Biochemist: The target is a PapB/FocB family fimbrial expression transcriptional regulator from Edwardsiella.

Its sequence is: MNENRLSDRKHIDRFLYPGKVPIEHFEMLVELSGIRSKRVIMALERYLVGGEKRKTLCETNAVSLSYFSVKLKQLHNCSVLVMKLCPYYDFSLAKNKNDK

The starting nanobody, numbered sequentially along its chain, is: QVQLQESGGGLVQAGGSLRLSCAASGSTSDIYRYGWYRQAPGKEREQVAGITLDGFANYADSVKGRFTISRDNDTVYLQMNSLKPEDTAVYYCAARKTPYRTGGSLYDYWGQGTQVTVSS

In silico complex, binder last:
């Protein structure tokens, strides 16, 4: 755990907490991930945005728990990569346009 | 292919209520998500609420508990309660046929907007 790089907070690796992900954040991650299946996207949204339980949303959306878990990990990995990229973009381009 | 027409905007006193409607026409059977956005003068357009084809709703934090999105066939509603002067904006209905964004666009189709003005 390398908490000193980002913040001295308890959630350095908790980028995608169930029910706490804003819809625009979720949709950007889906776009980056390349996930395109309607069924799994609906299940992921209900989980990350809505906070519904895994078993319930997988039964409702006809998605296996294992397939859901693979795709959830895929979104998590995208989120982690975005955090690792921040110094390259926040430092060089966006920050210079947003002064004042 | 899809046309969206908002209605129900107007002038209302703070604390009041309004219900916006969005009538969708054209090839609407495969719409995945409807959304409501708003834009105040000099501000960026912001998402207010969205609803999926199976009725799953989401809200911006600024309106949570006061606004309710709902859908009946090809008509989408935004019930706005406990209105505040900061809710003053042009409200837009939007629709998208895919569950994902492409090319940075969040929605494929937009209405012309309806003005909501909340006076103190």

Structural biologist: All the structures and effects on binding here are computer predictions, not measurements.

Biochemist: The first design puts T52R into the binder's CDR2 loop. How does it fare?

Structural biologist: It ranks far lower than the start. The binder's Thr52 only grazes the target's Glu45, and with arginine there the nanobody cannot be placed reliably on the target. That leaves no new contacts to explain the drop, and the starting design stays.

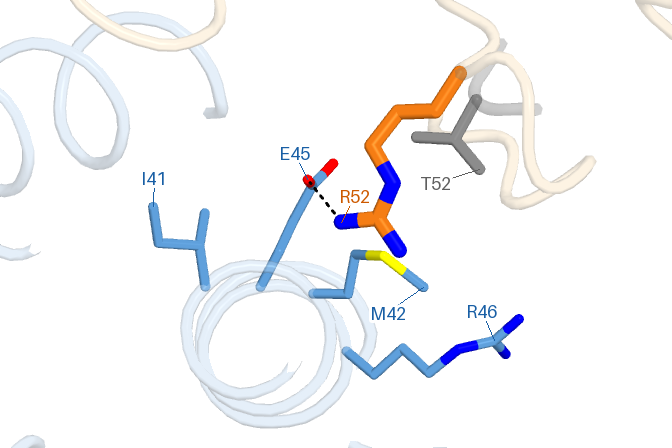
T52R near target Ile41, Met42, Glu45 and Arg46, with the old side chain gray, the new one orange and target residues blue. The close-ups each come from a single predicted structure, whose polar contacts are dashed; a bond that most other predictions lack is treated as absent in the text.

Biochemist: What about the neighboring substitution, L53S?

Structural biologist: It is expected to help, and it gives the best design so far. Leucine and serine both sit at the fringe of the target's Lys38 and Met42, so the contacts don't explain the gain. Possibly a small polar residue is more comfortable where a hydrophobic one finds little to bury against.

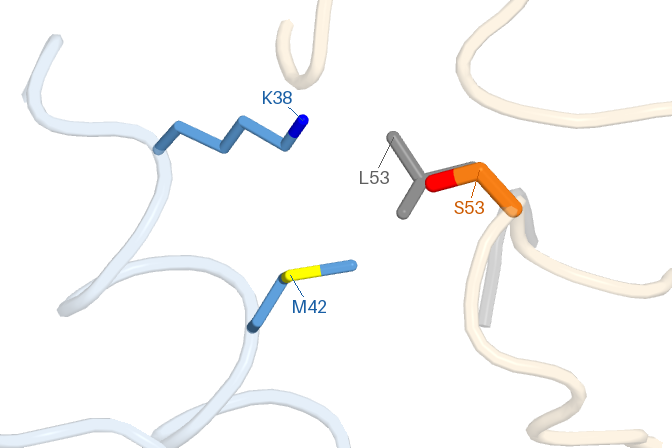
L53S beside target Lys38 and Met42.

Biochemist: With Ser53 carried forward, what does R96E do in CDR3?

Structural biologist: The modelled interaction gets much weaker. The binder's Arg96 forms a salt bridge with Glu27, on a target helix, while the glutamate design has no dependable pose. Reversing the charge probably turns an attraction into a repulsion, and Arg96 is retained.

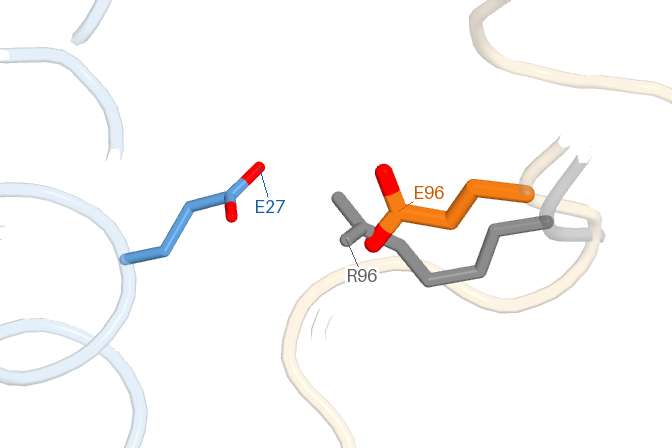
R96E beside target Glu27.

Biochemist: And R33D in CDR1, together with S53N in CDR2?

Structural biologist: That pair is expected to hurt badly. The binder's Arg33 makes salt bridges to the target's Glu27 and Glu45, whereas Ser53 hardly reaches target Lys38 and Met42. No convincing complex emerges after the change. An aspartate facing those glutamates is the likelier culprit, but the substitutions come together, so their effects can't be separated. Neither is kept.

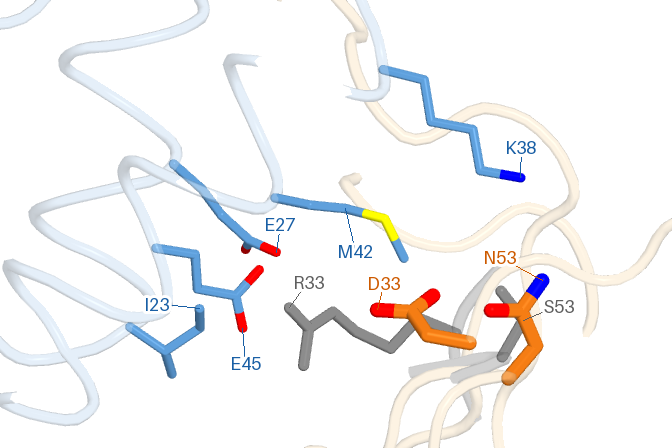
R33D and S53N laid onto the earlier design's pose, with target Ile23, Glu27, Lys38, Met42 and Glu45.

Biochemist: What does T52R do now that position 53 is serine?

Structural biologist: It ranks about level with the best design so far, so Thr52 stays. Threonine only brushes the target's Met42 and Glu45. Arginine rests against Met42, hydrogen-bonds to its backbone and forms a salt bridge with Glu45. However, it also comes near the target's positive Arg46, and the binder's Phe56 loses contact with target Gly50. These gains and costs may cancel.

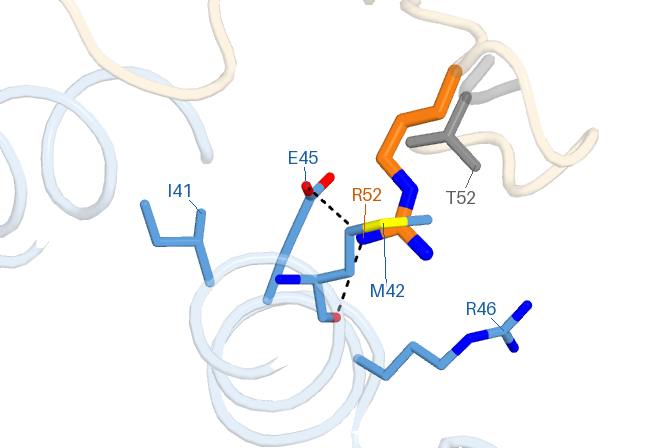
T52R among target Ile41, Met42, Glu45 and Arg46.

Biochemist: How does R96L, with an uncharged side chain, compare?

Structural biologist: It is expected to reduce affinity sharply, and is dropped. Leucine cannot replace the salt bridge from the binder's Arg96 to target Glu27, and the nanobody's placement becomes uncertain. Since leucine brings no negative charge, losing the arginine seems damaging even without added repulsion.

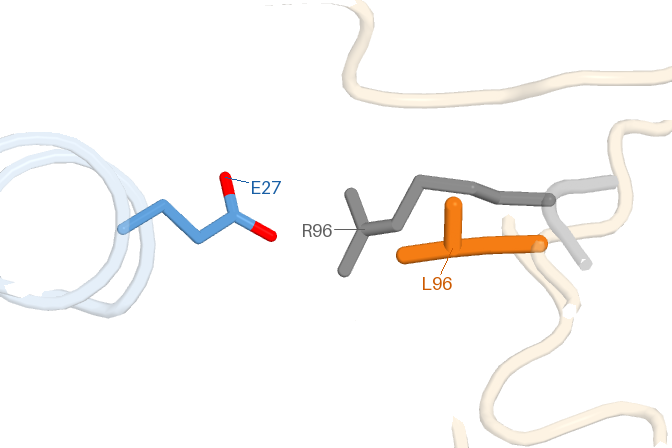
R96L next to target Glu27.

Biochemist: What happens with P99D and R101Y, both in CDR3?

Structural biologist: This design ranks far lower. The binder's Pro99 lies against the target's Lys38 and Ile41, while Arg101 leans on target Glu27 and pairs its charge with Glu31. The variant yields no trustworthy arrangement. Losing proline's rigidity and nonpolar surface could matter, as could the new aromatic ring at 101, but neither can be singled out. Both are left behind.

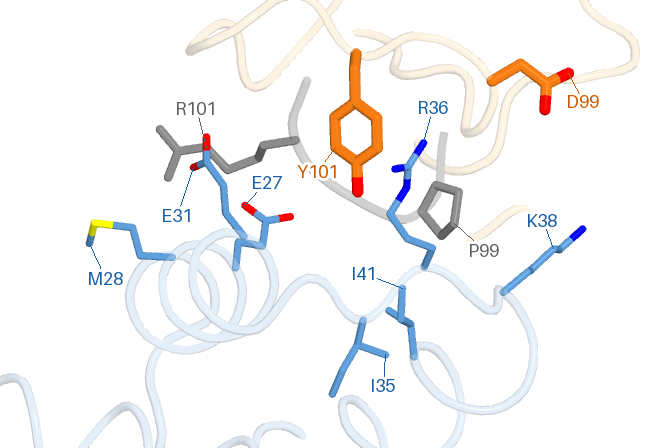
P99D and R101Y laid onto the earlier design's pose, with target Glu27, Glu31, Lys38 and Ile41 among the residues drawn.

Biochemist: And R33E in CDR1 combined with R101K in CDR3?

Structural biologist: The modelled interaction becomes far weaker, so neither is adopted. Beforehand, the binder's Arg33 pairs with target Glu27 and Glu45, and its Arg101 with target Glu31. Afterwards, the pose is too uncertain to read. Lysine preserves a positive charge while glutamate reverses one, which points toward position 33, although only by inference.

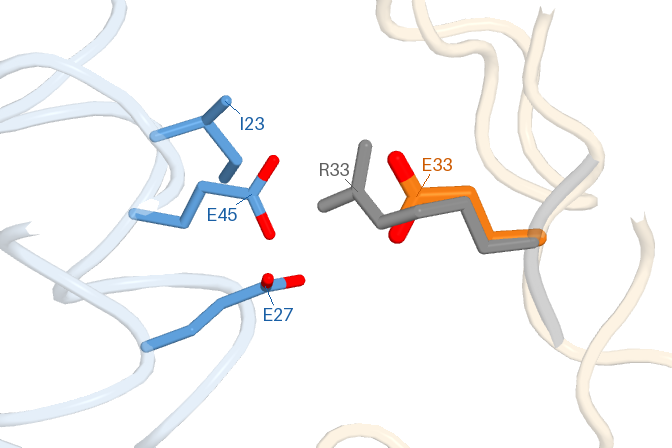
R33E laid onto the earlier design's pose, with target Ile23, Glu27 and Glu45.

Biochemist: Back in CDR2, what is the effect of T52D?

Structural biologist: It is expected to hurt a great deal, and is set aside. The binder's Thr52 makes only glancing contact with target Met42 and Glu45, and the aspartate design has no reliable placement. A negative charge near Glu45 is plausibly repelled. A position that contributes little can still be sensitive to what replaces it.

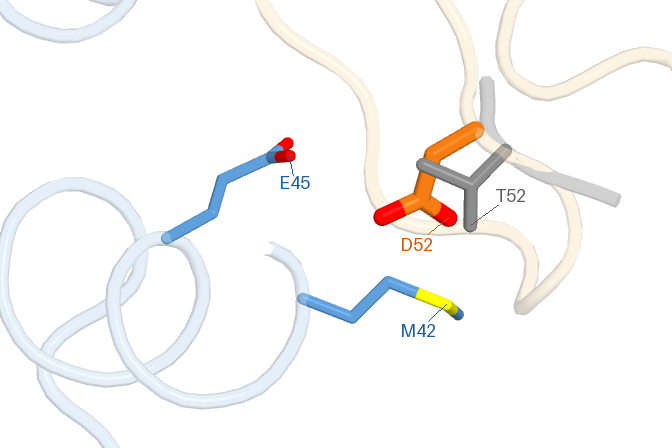
T52D near target Met42 and Glu45.

Biochemist: What about Y100S in CDR3?

Structural biologist: Predicted affinity falls steeply. The binder's Tyr100 packs against Arg36 in a target loop and Ile41 in a target helix, and with serine no well-defined complex is found. Serine is probably too small to replace the broad surface that the ring offers those side chains. Tyr100 stays.

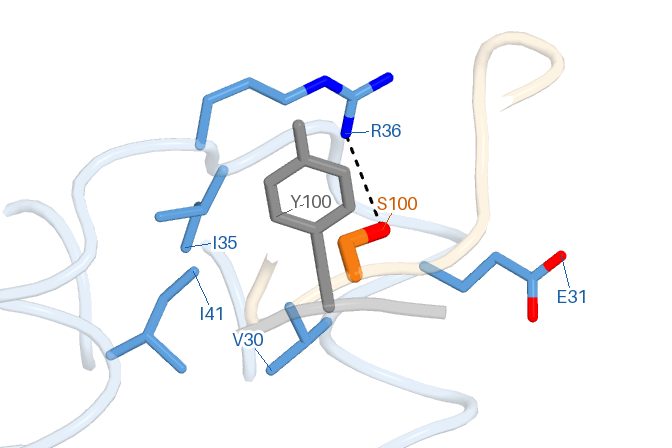
Y100S with target Val30, Glu31, Ile35, Arg36 and Ile41.

Biochemist: How do R101I and L106R fare together in CDR3?

Structural biologist: The modelled interaction gets stronger, making this the best design so far. At binder position 101, isoleucine gives up arginine's salt bridge to target Glu31 but packs against both Glu27 and Glu31. At 106, leucine scarcely meets target Glu27, whereas arginine lies along Glu24 and forms salt bridges with Glu24 and Glu27. In effect, a positive charge moves to another part of the same acidic helix. That may suit the target better, but the gain belongs to the pair.

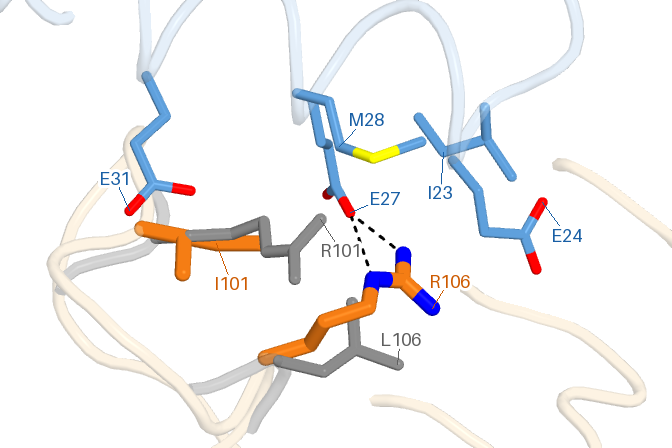
R101I and L106R with target Ile23, Glu24, Glu27, Met28 and Glu31.

Biochemist: Starting from that design, what does I101N do?

Structural biologist: It ranks lower, so Ile101 is kept. Asparagine still touches the target's Glu31 but loses isoleucine's packing against Glu27, and the binder's Tyr100 comes away from target Ile41. Glutamates have nonpolar stems as well as charged tips, and isoleucine may fit against these while helping to position its neighbor.

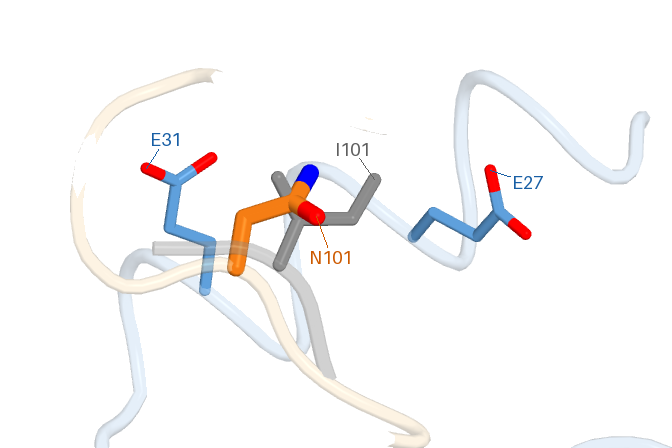
I101N beside target Glu27 and Glu31.

Biochemist: And I101T with G103Y, in the same loop?

Structural biologist: Together they are expected to reduce affinity. Where the binder's Ile101 packs against target Glu27 and Glu31, threonine contacts Glu27 and Met28 and hydrogen-bonds to Glu31 and the backbone of Glu27. Binder position 103 keeps its backbone hydrogen bond to Glu31 as a tyrosine.

Elsewhere, the binder's Tyr100 trades target Ile41 for Val30 and Glu31, and its Tyr32 loses target Lys38. The new hydrogen bonds may not repay that rearrangement, though either substitution could be responsible. Neither goes forward.

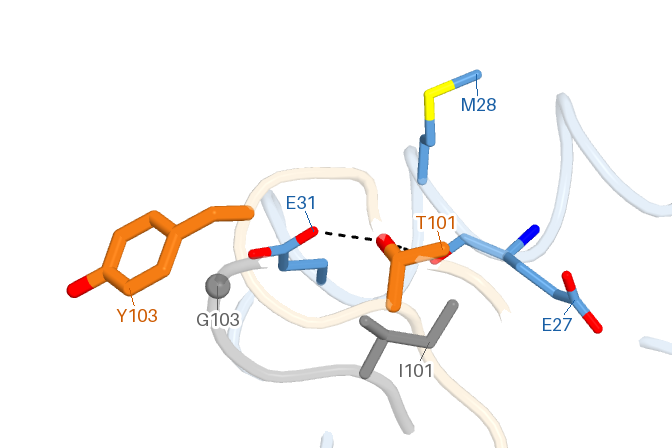
I101T and G103Y with target Glu27, Met28 and Glu31.

Biochemist: What comes of R96K?

Structural biologist: It ranks far below the best design so far. Lysine is positive too, yet it only skims the target's Glu27, where Arg96 makes a salt bridge. The binder's Tyr100 also loses target Ile41, and its Ile101 loses Glu27. Taken with the glutamate and leucine results, this suggests that the position needs arginine's reach and flat, hydrogen-bonding tip as well as its charge. Arg96 remains.

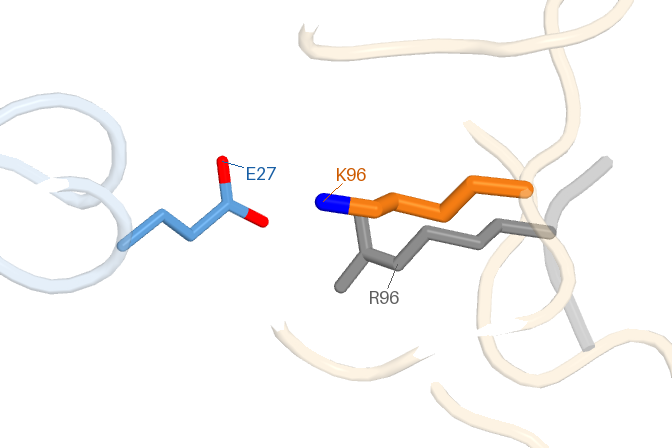
R96K near target Glu27.

Biochemist: How does T52R fare in the design carrying Ser53, Ile101 and Arg106?

Structural biologist: Here it is expected to enhance affinity, and it gives the best design so far. The binder's Thr52 hardly engages target Glu45. Arginine packs against Met42 and Glu45, hydrogen-bonds to the Met42 backbone and makes a salt bridge with Glu45, though it still sits near target Arg46. The binder's Ile101 gains contact with target Met28, while its Arg33 loses target Ile23.

The same substitution has thus ranked far lower, level and higher in different backgrounds. This time the binder's Phe56 keeps target Gly50, which may matter, but the contacts don't fully explain the difference.

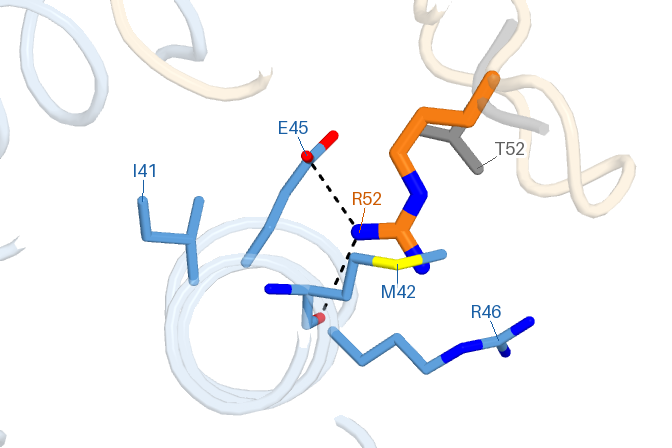
T52R with target Ile41, Met42, Glu45 and Arg46.

Biochemist: What if R52T restores the threonine while T102V changes CDR3?

Structural biologist: The modelled interaction weakens, and the pair is not kept. Threonine at binder position 52 gives up arginine's interactions with target Met42 and Glu45, leaving only a faint touch on Glu45. At binder position 102, threonine and valine alike just brush target Glu31. The previous design suggests that losing Arg52 contributes, while valine's own effect is unknown.

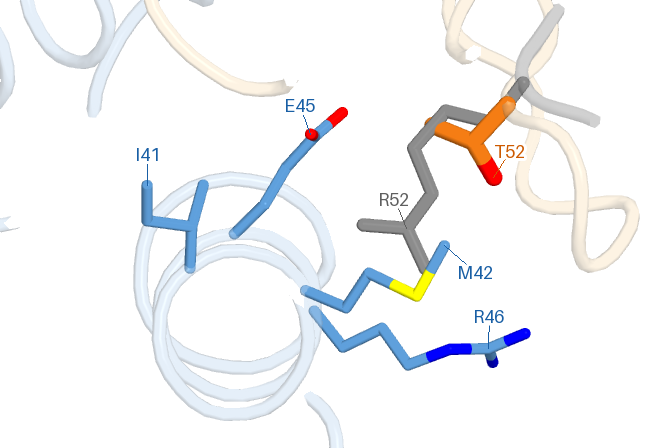
R52T near target Ile41, Met42, Glu45 and Arg46.

Biochemist: And R52N on its own?

Structural biologist: Predicted affinity is essentially unchanged, so Arg52 stays. Asparagine replaces arginine's packing, backbone hydrogen bond and salt bridge with a hydrogen bond to the target's Glu45. It also avoids placing a positive charge beside target Arg46, which may offset those losses. A neutral hydrogen-bonding partner for Glu45 appears to serve about as well as a charged one.

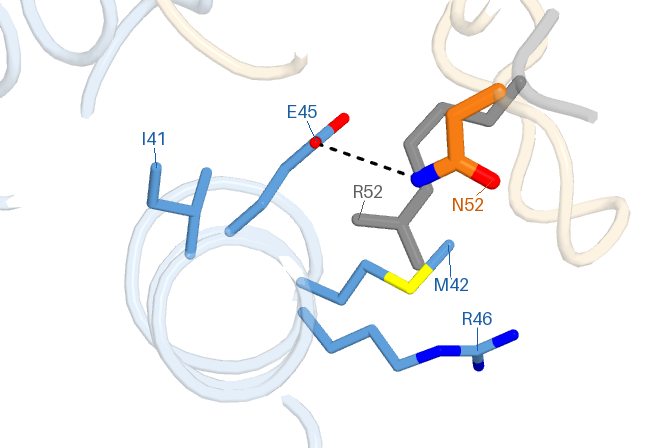
R52N among target Ile41, Met42, Glu45 and Arg46.

Biochemist: Which design is best overall?

Structural biologist: The one carrying T52R, L53S, R101I and L106R. It ranks far higher than the start, and its interface is predicted with moderate confidence.

Its sequence is: QVQLQESGGGLVQAGGSLRLSCAASGSTSDIYRYGWYRQAPGKEREQVAGIRSDGFANYADSVKGRFTISRDNDTVYLQMNSLKPEDTAVYYCAARKTPYITGGSRYDYWGQGTQVTVSS

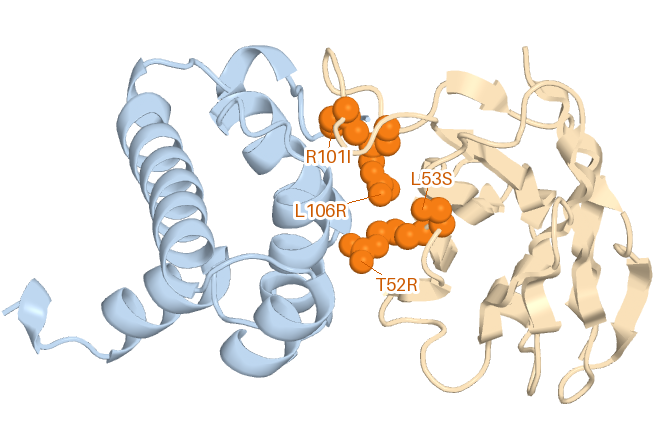
The whole final complex, with the target pale blue, the binder pale orange and the side chains that differ from the start as orange spheres.

Biochemist: So what does this target want from a binder?

Structural biologist: The predictions favor arginines facing its helical glutamates: binder Arg96 with target Glu27, Arg33 with Glu27 and Glu45, and Arg106 with Glu24 and Glu27. The case is clearest at 96, where even lysine falls far short. Positions 33 and 106 change only alongside others, so their roles are less certain.

They also favor close packing from CDR3, with the ring of Tyr100 against target Arg36 and Ile41, the nonpolar Ile101 against Glu27, Met28 and Glu31, and probably Pro99 against Lys38 and Ile41. In CDR2, they prefer serine to leucine at 53, and arginine or asparagine at 52 once the other substitutions are present. The binder's Tyr32, Phe56 and Asn58 add packing, its Asp54 pairs with target Arg46, and its Gly103 and Gly104 backbones hydrogen-bond to target Glu31, but no design isolates these contributions.

The predictions argue against acidic residues at binder positions 52, 96 and probably 33, against shrinking Tyr100 to serine, and against trading Ile101 for a small polar side chain.